User: The target is a DUF971 domain-containing protein from the Terrabacteria group: MKGSSRPVAFDARDRTTAVDLRRVGDKALEVDWKDGSTSVIGLWLIRVSCGCAVCCNELTGEPLLDPDTVPLDIRANRIAPVGNYAITFEWSDGHDTGIYPWELIRELAD

The starting design is a 94-residue minibinder: SLRIEFDFENRILRVEYGGRVLQVRFDSKEEMEDFQIILYSAINFLKRMRRRGLFEKHYERMKKKQKDWAKNYSPEVRRRLNRIIELVFEALAN

Predicted structure:
């Protein structure tokens, strides 16, 4: 589900500046952005998009994680900020090394 | 072109592609919301893989597992969802 509208903004960074974050059941996140839009992003999509060294080849950018190994009902046991620029998760599959910049979260929602 | 419509008031998902129209009525709005999240997550993932030149590999893997998407729904809903999922995958390949 994509954000359906946003106000006209003069600062492109508002598009990837999160102002609020909520869980939607146990399968998705809802993010309000400073540009006035709202995104809903599935947890499975976030998990399979992990860019850490276990999940992604740092030299080539090629995914190492097989998305088929991630259950569709993956849960986020913990969600925590990383500075002001990202979030991290403790996933129900035991994975906890991913850092997800808000730019990535917005890209997954678009 | 592929058209996907979620009508939450009536609990109907309607999908149209290639002159075919398929629909399903969900047993609850919660079930429908859960499926919408899964469907758009998969679509968005495959779009990302296409931009990265990895579409074919990931498409074939997901297509093999597509029956798992509907396994927790009632038999009538599951039958119709499986046909809808097949139509969506057909559309994504073109």
């Amino acid at each position: 589900m994509k954000g359906s509208s946003r106000p006209v903004a003069f600062d492109a960074r508002d598009r990837t500046t999160a102002v609020d974050l909520r869980r939607v059941g146990d399968k998705a996140l809802e993010v309000d952005w400073k540009d006035g839009s709202t995104s809903v992003i599935g947890l499975w999509l976030i998990r399979v998009s992990c860019g850490c060294a276990v999940c992604c080849n740092e030299l080539t950018g090629e995914p190492l994680l097989d998305p088929d190994t991630v259950p569709l009902d993956i849960r986020a046991n913990r969600i925590a900020p990383v500075g002001n620029y990202a979030i991290t998760f403790e996933w129900s599959d035991g994975h906890d090394t991913g850092i997800y910049p808000w730019e990535l979260i917005r890209e997954l929602a678009d | 072109s592929l058209r996907i419509e979620f009508d939450f008031e009536n609990r109907i998902l309607r999908v149209e592609y290639g002159g075919r129209v398929l629909q399903v009525r969900f047993d609850s709005k919660e079930e429908m919301e859960d499926f919408q999240i899964i469907l758009y997550s998969a679509i968005n993932f495959l779009k990302r893989m296409r931009r990265r030149g990895l579409f074919e590999k990931h498409y074939e893997r997901m297509k093999k597992k597509q029956k798992d998407w509907a396994k927790n729904y009632s038999p009538e809903v599951r039958r119709r969802l499986n046909r809808i999922i097949e139509l969506v995958f057909e559309a994504l390949a073109n």

Where do they meet?

Advisor: The binder's first two helices lie across a target surface with a hydrophobic middle (Trp44, Leu45, Val48, Pro67, Leu72, Leu108) and a charged rim (Asp26, Lys27, Glu62, Asp66, Asp68, Glu107). All structures and outcomes here are computed, with effects inferred by comparing predicted interfaces, and nothing is measured. Each candidate makes replacements in the binder and is compared with the reference, the best design so far.

User: What about Asn44Val with His58Val? Asn44 hydrogen-bonds to the backbone of target Leu108, and His58 rests on target Pro67.

Advisor: The pair is predicted to be tolerated, with no gain, so the starting design remains the reference. Val44 packs on target Leu45, while Val58 has no steady contact. Either the old contacts matter little or the new packing offsets their loss.

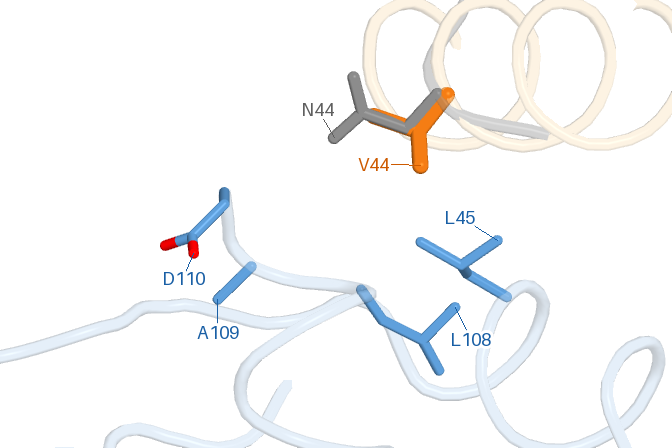
Asn44Val near target Leu45 and Leu108, with the old side chain gray, the new one orange and target residues blue. Here and below, any dashes link polar atoms that lie close in one sampled model; the text counts only contacts that most of the models share.

User: And Gln36Glu with Met62Phe? Gln36 has no lasting contact, and Met62 grazes target Trp44 and Asp68.

Advisor: This candidate underperforms in silico and is dropped. Glu36 stays out of contact, and Phe62 packs on target Trp44 and Pro67. That looks favorable, so the contacts do not explain the decline.

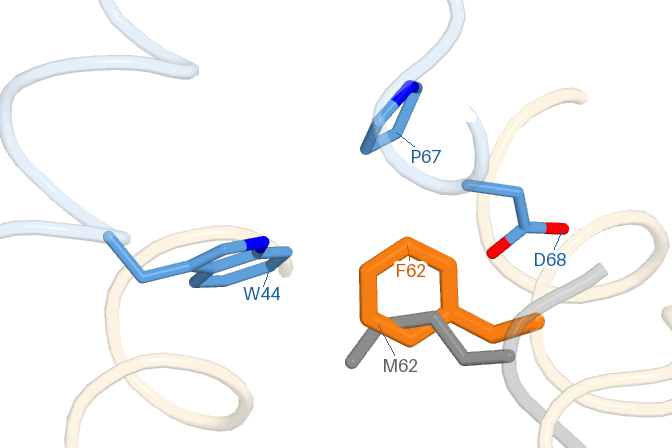
Met62Phe beside target Trp44, Pro67 and Asp68.

User: Lys65 lies against target Asp68. What does Lys65Arg do?

Advisor: It outperforms the starting design in silico and becomes the reference. Arg65 forms a salt bridge with target Asp68, hydrogen-bonds to the Val70 backbone and packs on Asp68 and Leu72. Its broad guanidinium group probably serves several partners at once more easily than lysine's single amine.

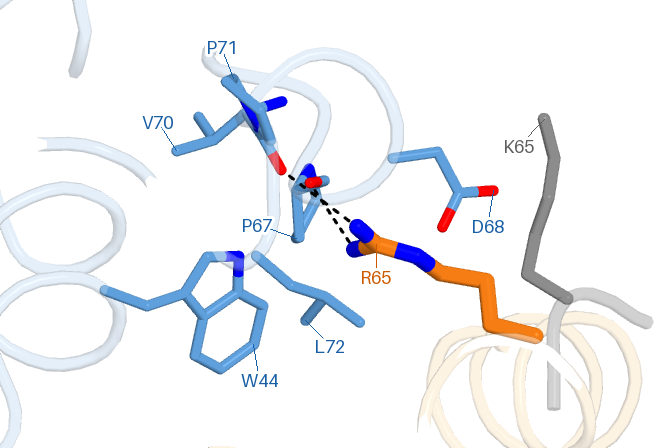
Lys65Arg with target Asp68, Val70 and Leu72.

User: How about Gln23Glu and Trp69Tyr? Gln23 has no steady partner, and Trp69 now only brushes target Leu72.

Advisor: Together they are predicted to be advantageous, and both carry forward. Glu23 makes no lasting contact, but Tyr69 packs on target Leu72, as does binder Ile38. Binder Asp34 gains a salt bridge to target Lys27, while binder Arg61 loses one to target Asp66. The smaller ring may let the helices settle closer, though neither replacement is tested alone.

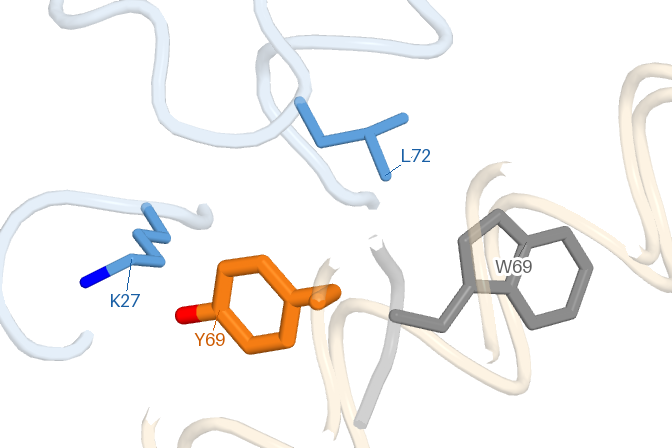
Trp69Tyr with target Lys27 and Leu72.

User: What of Asn44Arg with Leu54Lys? Asn44 bonds to the backbone of target Leu108, and Leu54 has no regular contact.

Advisor: The candidate outperforms the reference in silico and takes its place. Arg44 hydrogen-bonds to the backbones of target Val40 and Ala109 and packs on Leu45 and Ala109. Lys54 forms a salt bridge with target Glu62. Either long, positive side chain could account for the gain.

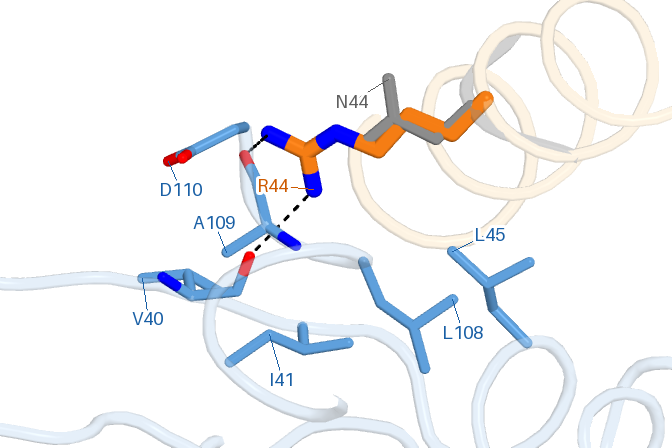
Asn44Arg among target Val40, Leu45, Leu108 and Ala109.

User: Tyr59 makes no steady target contact. How does Tyr59Leu fare?

Advisor: It is predicted to be neutral and is not kept. Leu59 has no partner either, so this position probably contributes little to the interface.

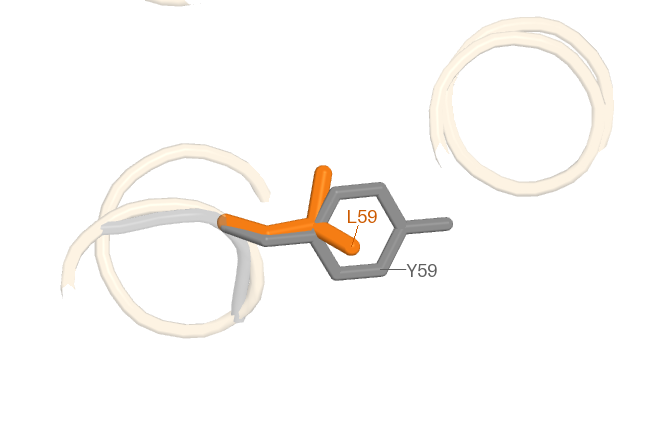
Tyr59Leu, with no target residue close enough to draw.

User: Consider Asp34Tyr, Arg44Met, Phe45Ile and His58Tyr. On the target, Asp34 pairs with Lys27, Arg44 holds Val40, Leu45 and Ala109, Phe45 covers Trp44, Val48 and Pro67, and His58 meets Pro67.

Advisor: This set is predicted to be severely damaging and is discarded. No reliable pose emerges, so the new contacts are unknown. Losing the central Phe45 ring is a plausible cause, but polar links are removed too, and the effects cannot be separated.

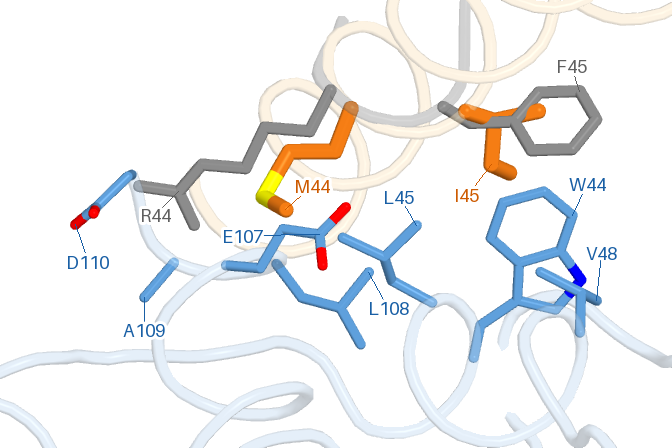
Arg44Met and Phe45Ile, overlaid on the reference pose, near target Trp44, Leu45, Val48 and Ala109.

User: And Arg44Val with Arg48Val? Arg44 has those same partners, while Arg48 forms a salt bridge with target Glu107 and packs on Leu108.

Advisor: The pair underperforms in silico by a wide margin, so the reference stands. Val44 keeps only target Leu45, and Val48 has no steady contact. Since an earlier candidate tolerates Val44, suspicion falls on position 48, or on shortening both side chains together.

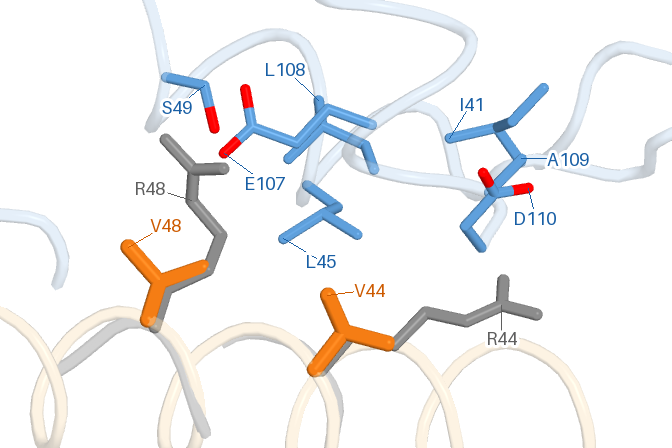
Arg44Val and Arg48Val near target Leu45, Glu107, Leu108 and Ala109.

User: Glu30 has no regular partner on the target. What happens with Glu30Lys?

Advisor: The prediction is essentially unchanged, and the replacement is not adopted. Lys30 sits near the like-charged target Lys27, and binder Tyr69 loses its packing on target Leu72, apparently at little cost.

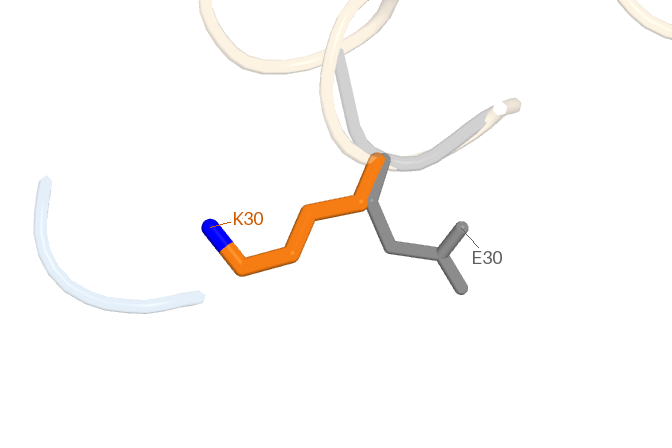
Glu30Lys, with no target residue within drawing range.

User: Suppose Glu30Lys comes with Ala42Phe, Lys54Phe and His58Tyr. Glu30 and Ala42 lack steady contacts, Lys54 pairs with target Glu62, and His58 touches target Pro67.

Advisor: The combination is predicted to be advantageous and becomes the reference. On the target, Phe42 packs against Trp44 and Leu72, Tyr58 against Pro63 and Pro67, and Phe54 against Glu62, while Lys30 forms a salt bridge with Asp26. Binder Met49 also reaches target Pro63, though binder Asp34 loses its salt bridge. Aromatic rings suit tryptophan and proline surfaces, and Glu30Lys alone is neutral, so the added packing is the likelier source.

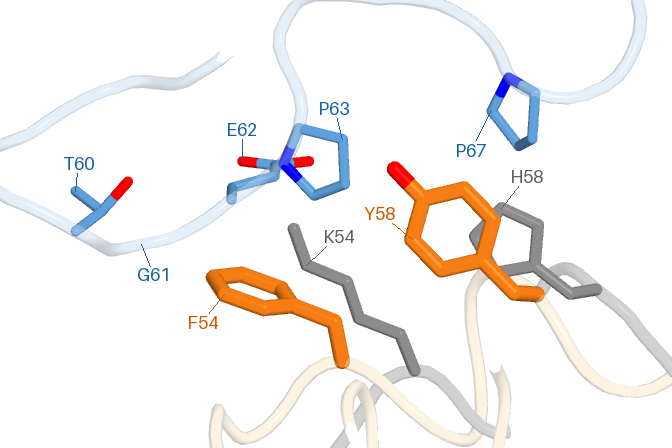
Lys54Phe and His58Tyr along target Glu62, Pro63 and Pro67.

User: What about Arg48Gln with Arg65Gly? Arg48 engages target Glu107 and Leu108, and Arg65 engages target Pro67, Asp68, Val70 and Leu72.

Advisor: This one underperforms in silico and is set aside. Gln48 hydrogen-bonds to target Glu107 and still packs on Leu108, but Gly65 only skims Asp68. Binder Arg61 also loses its salt bridges to target Asp66 and Asp68. Glycine is the likelier culprit, since it removes a well-connected side chain and tends to destabilize helices.

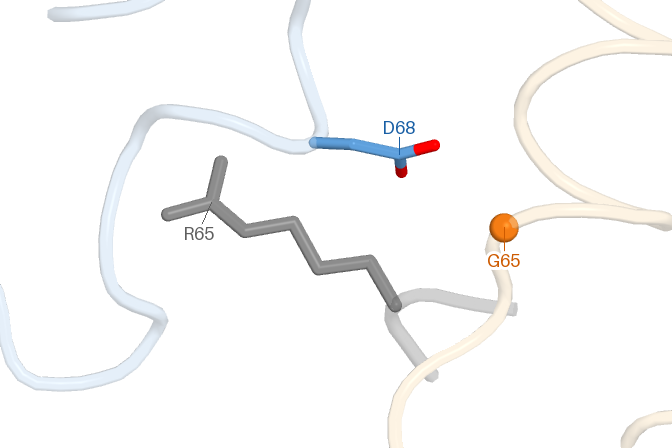
Arg65Gly near target Asp68, with the old binder overlaid on the new pose.

User: And Arg44Lys alone? Arg44 bonds to the backbones of target Val40 and Ala109 and lies on Leu45.

Advisor: It is predicted to be tolerated, leaving the reference as it is. Lys44 keeps target Leu45 and the Ala109 hydrogen bond, which suggests the Val40 bond is dispensable.

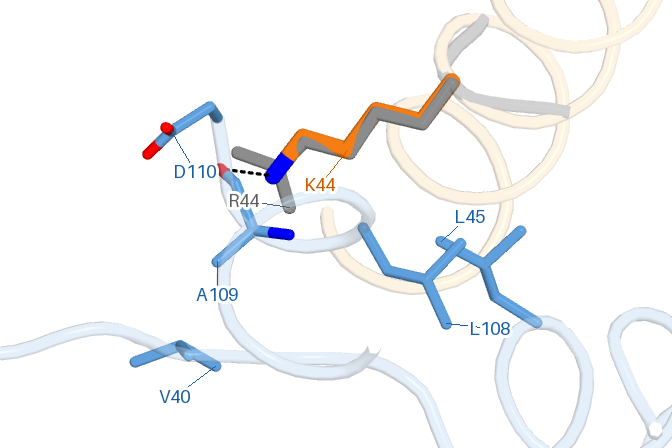
Arg44Lys with target Val40, Leu45 and Ala109.

User: Arg61 forms salt bridges with target Asp66 and Asp68. How does Arg61Gln compare?

Advisor: It comes out level in silico, and Arg61 stays. Gln61 hydrogen-bonds to both aspartates, so a neutral donor seems able to stand in for the charge.

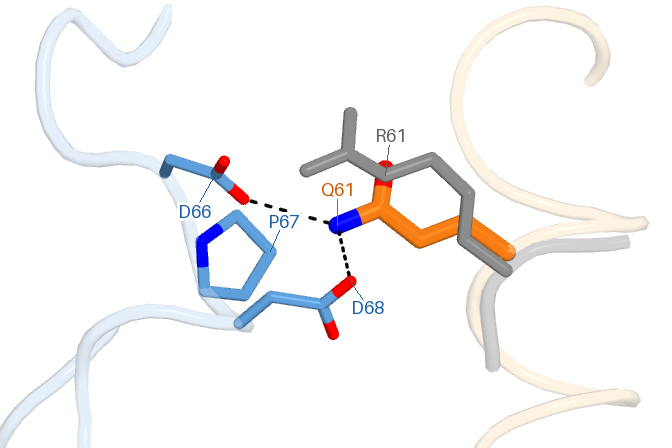
Arg61Gln beside target Asp66 and Asp68.

User: What of Arg48Gln with Arg52Leu? Arg48 meets target Glu107 and Leu108, and Arg52 bonds to the backbone of target Gly61.

Advisor: The pair is predicted to be tolerated but brings no advantage, so it is not kept. Gln48 packs on target Glu107 and Leu108, and Leu52 on target Gly61. Reach may matter more than charge at position 48, which would also fit valine's poor showing. This further implicates Arg65Gly in the earlier decline.

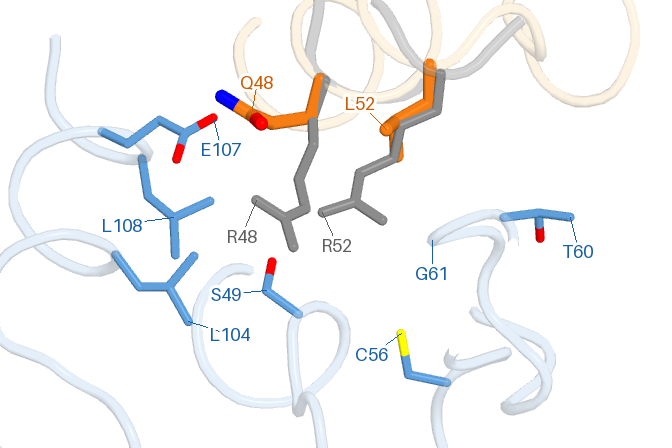
Arg48Gln and Arg52Leu near target Gly61, Glu107 and Leu108.

User: And Arg44Ile with Met49Ile? Arg44 contacts target Val40, Leu45 and Ala109, and Met49 lies on target Pro63.

Advisor: There is no appreciable change in silico, and the reference holds. Ile44 packs on target Leu45 and Leu108, and Ile49 keeps target Pro63. Hydrophobic contact may compensate for the missing hydrogen bonds.

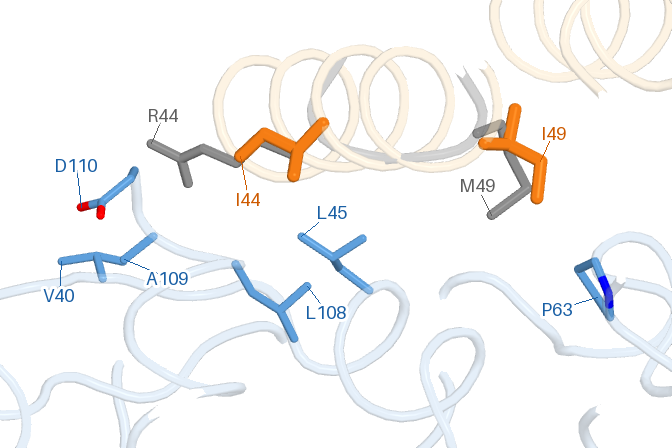
Arg44Ile and Met49Ile with target Leu45, Pro63 and Leu108.

User: Take Glu33Asp, Asp34Met, Ile38Thr and Arg44Asn. On the target, Glu33 grazes Val24, Asp34 touches Lys27 near the like-charged Asp26, Ile38 packs on Lys27 and Leu72, and Arg44 holds Val40, Leu45 and Ala109.

Advisor: The set is predicted to be neutral and does not carry forward. Asp33, Met34 and Thr38 only brush target Val24, Lys27 and Leu72, respectively, and Asn44 bonds to the target Leu108 backbone. These contacts seem secondary, although relief of the repulsion from target Asp26 could mask a loss.

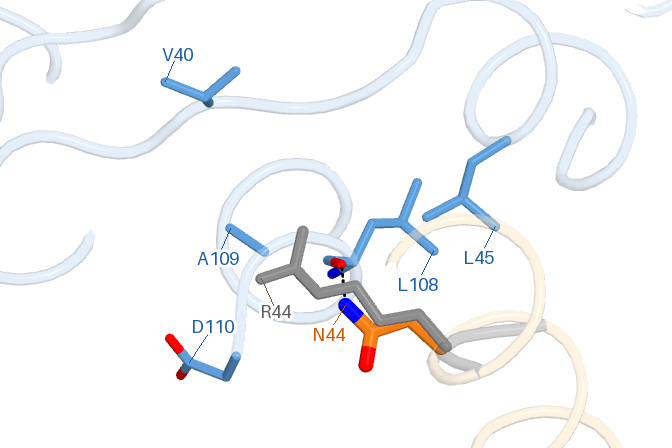
Arg44Asn near target Val40, Leu45, Leu108 and Ala109.

User: How about Ser41Asp, Phe42His, Phe54Lys and Met62Leu? Ser41, Phe42 and Met62 all touch target Trp44. Phe42 also meets target Leu72, Met62 target Pro67, and Phe54 target Glu62.

Advisor: They are predicted to be damaging together and are dropped. Asp41 gains hydrogen bonds to the backbones of target Gly42 and Leu45, and Leu62 keeps methionine's partners. However, His42 loses target Leu72, and Lys54 scarcely reaches target Glu62. Thinner packing, or the cost of burying a charge beside target Trp44, may outweigh the new bonds.

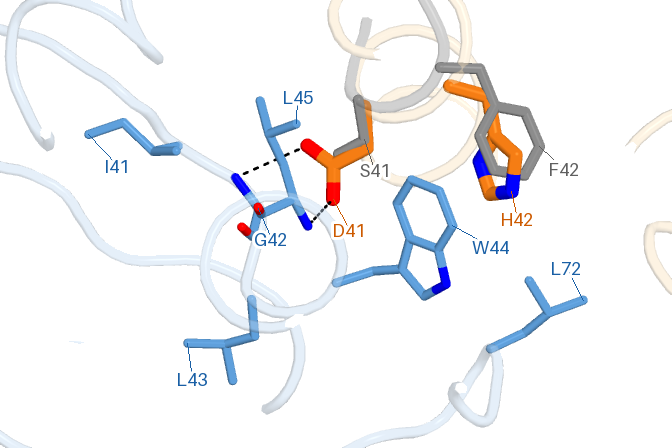
Ser41Asp and Phe42His with target Gly42, Trp44, Leu45 and Leu72.

User: Lys47 makes only slight contact with target Asp110. What does Lys47Leu do?

Advisor: It matches the reference in silico and is not retained. Leu47 has no steady partner, so that fleeting contact probably adds little.

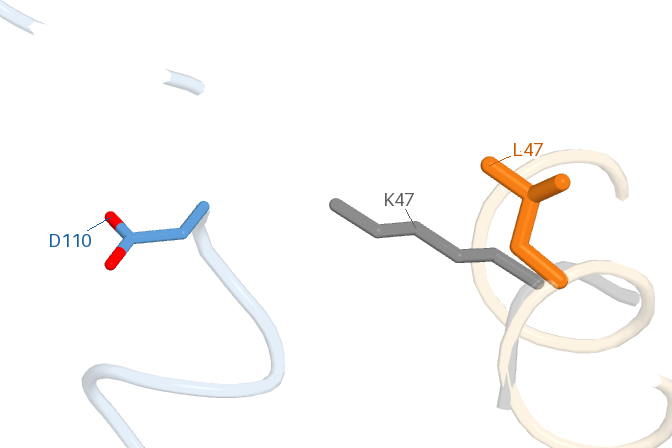
Lys47Leu near target Asp110.

User: And Phe42Ala, Arg44Asn, Lys57Glu and Tyr58His? On the target, Phe42 covers Trp44 and Leu72, Arg44 holds Val40, Leu45 and Ala109, Lys57 pairs with Glu62, and Tyr58 spans Pro63 and Pro67.

Advisor: This candidate underperforms heavily in silico and is discarded. Ala42 and Glu57 have no steady contacts, His58 keeps only target Pro67, and Asn44 bonds to the target Leu108 backbone. Asn44 is tolerated in another candidate, so the lost aromatic packing and the charge reversal near target Glu62 are likelier causes.

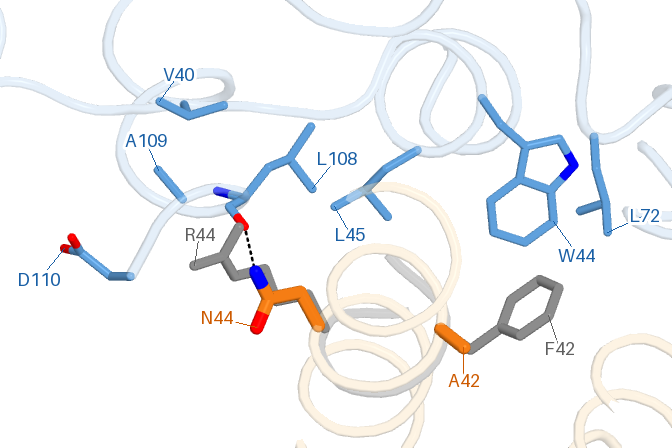
Arg44Asn and Phe42Ala near target Trp44, Leu45, Leu72 and Ala109.

User: Which design is best overall?

Advisor: The standing reference, which far outperforms the start in silico and has a confidently predicted interface. Relative to the start, it carries Gln23Glu, Glu30Lys, Ala42Phe, Asn44Arg, Leu54Phe, His58Tyr, Lys65Arg and Trp69Tyr.

Its sequence is: SLRIEFDFENRILRVEYGGRVLEVRFDSKKEMEDFQIILYSFIRFLKRMRRRGFFEKYYERMKKRQKDYAKNYSPEVRRRLNRIIELVFEALAN

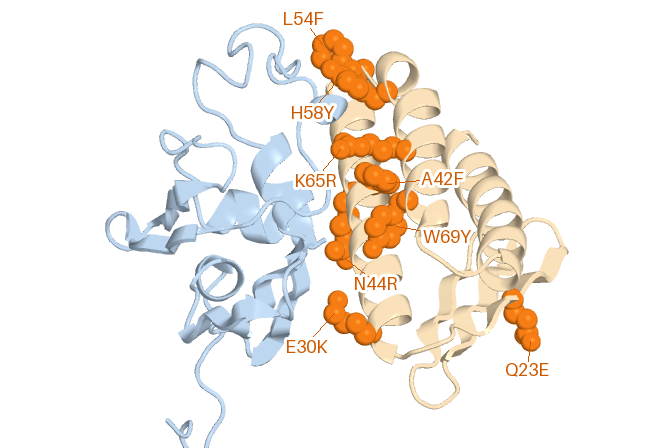
The final complex, with the target pale blue, the binder pale orange and side chains that differ from the start as orange spheres.

User: What does this target want from a binder?

Advisor: The predictions favor aromatic cover for its hydrophobic middle: binder Phe42 and Phe45 around target Trp44, and binder Tyr58 over target Pro63 and Pro67, with binder Phe54 and Tyr69 at the flanks. That evidence comes from grouped replacements. The clearest single preference is binder Arg65, which joins target Asp68, Val70 and Leu72.

Along the acidic rim, the predictions favor long positive or neutral polar side chains: arginine or glutamine at binder positions 48 and 61, and probably lysine at 57. Binder position 44 accepts varied chemistry, and 30, 47 and 59 appear to matter little.

They disfavor shortening binder positions 44 and 48 together, and glycine at 65. Smaller side chains at 42 or 45, acids at 41 or 57, and departures from Met62 appear only in candidates that underperform, so they deserve caution, although none is tested alone.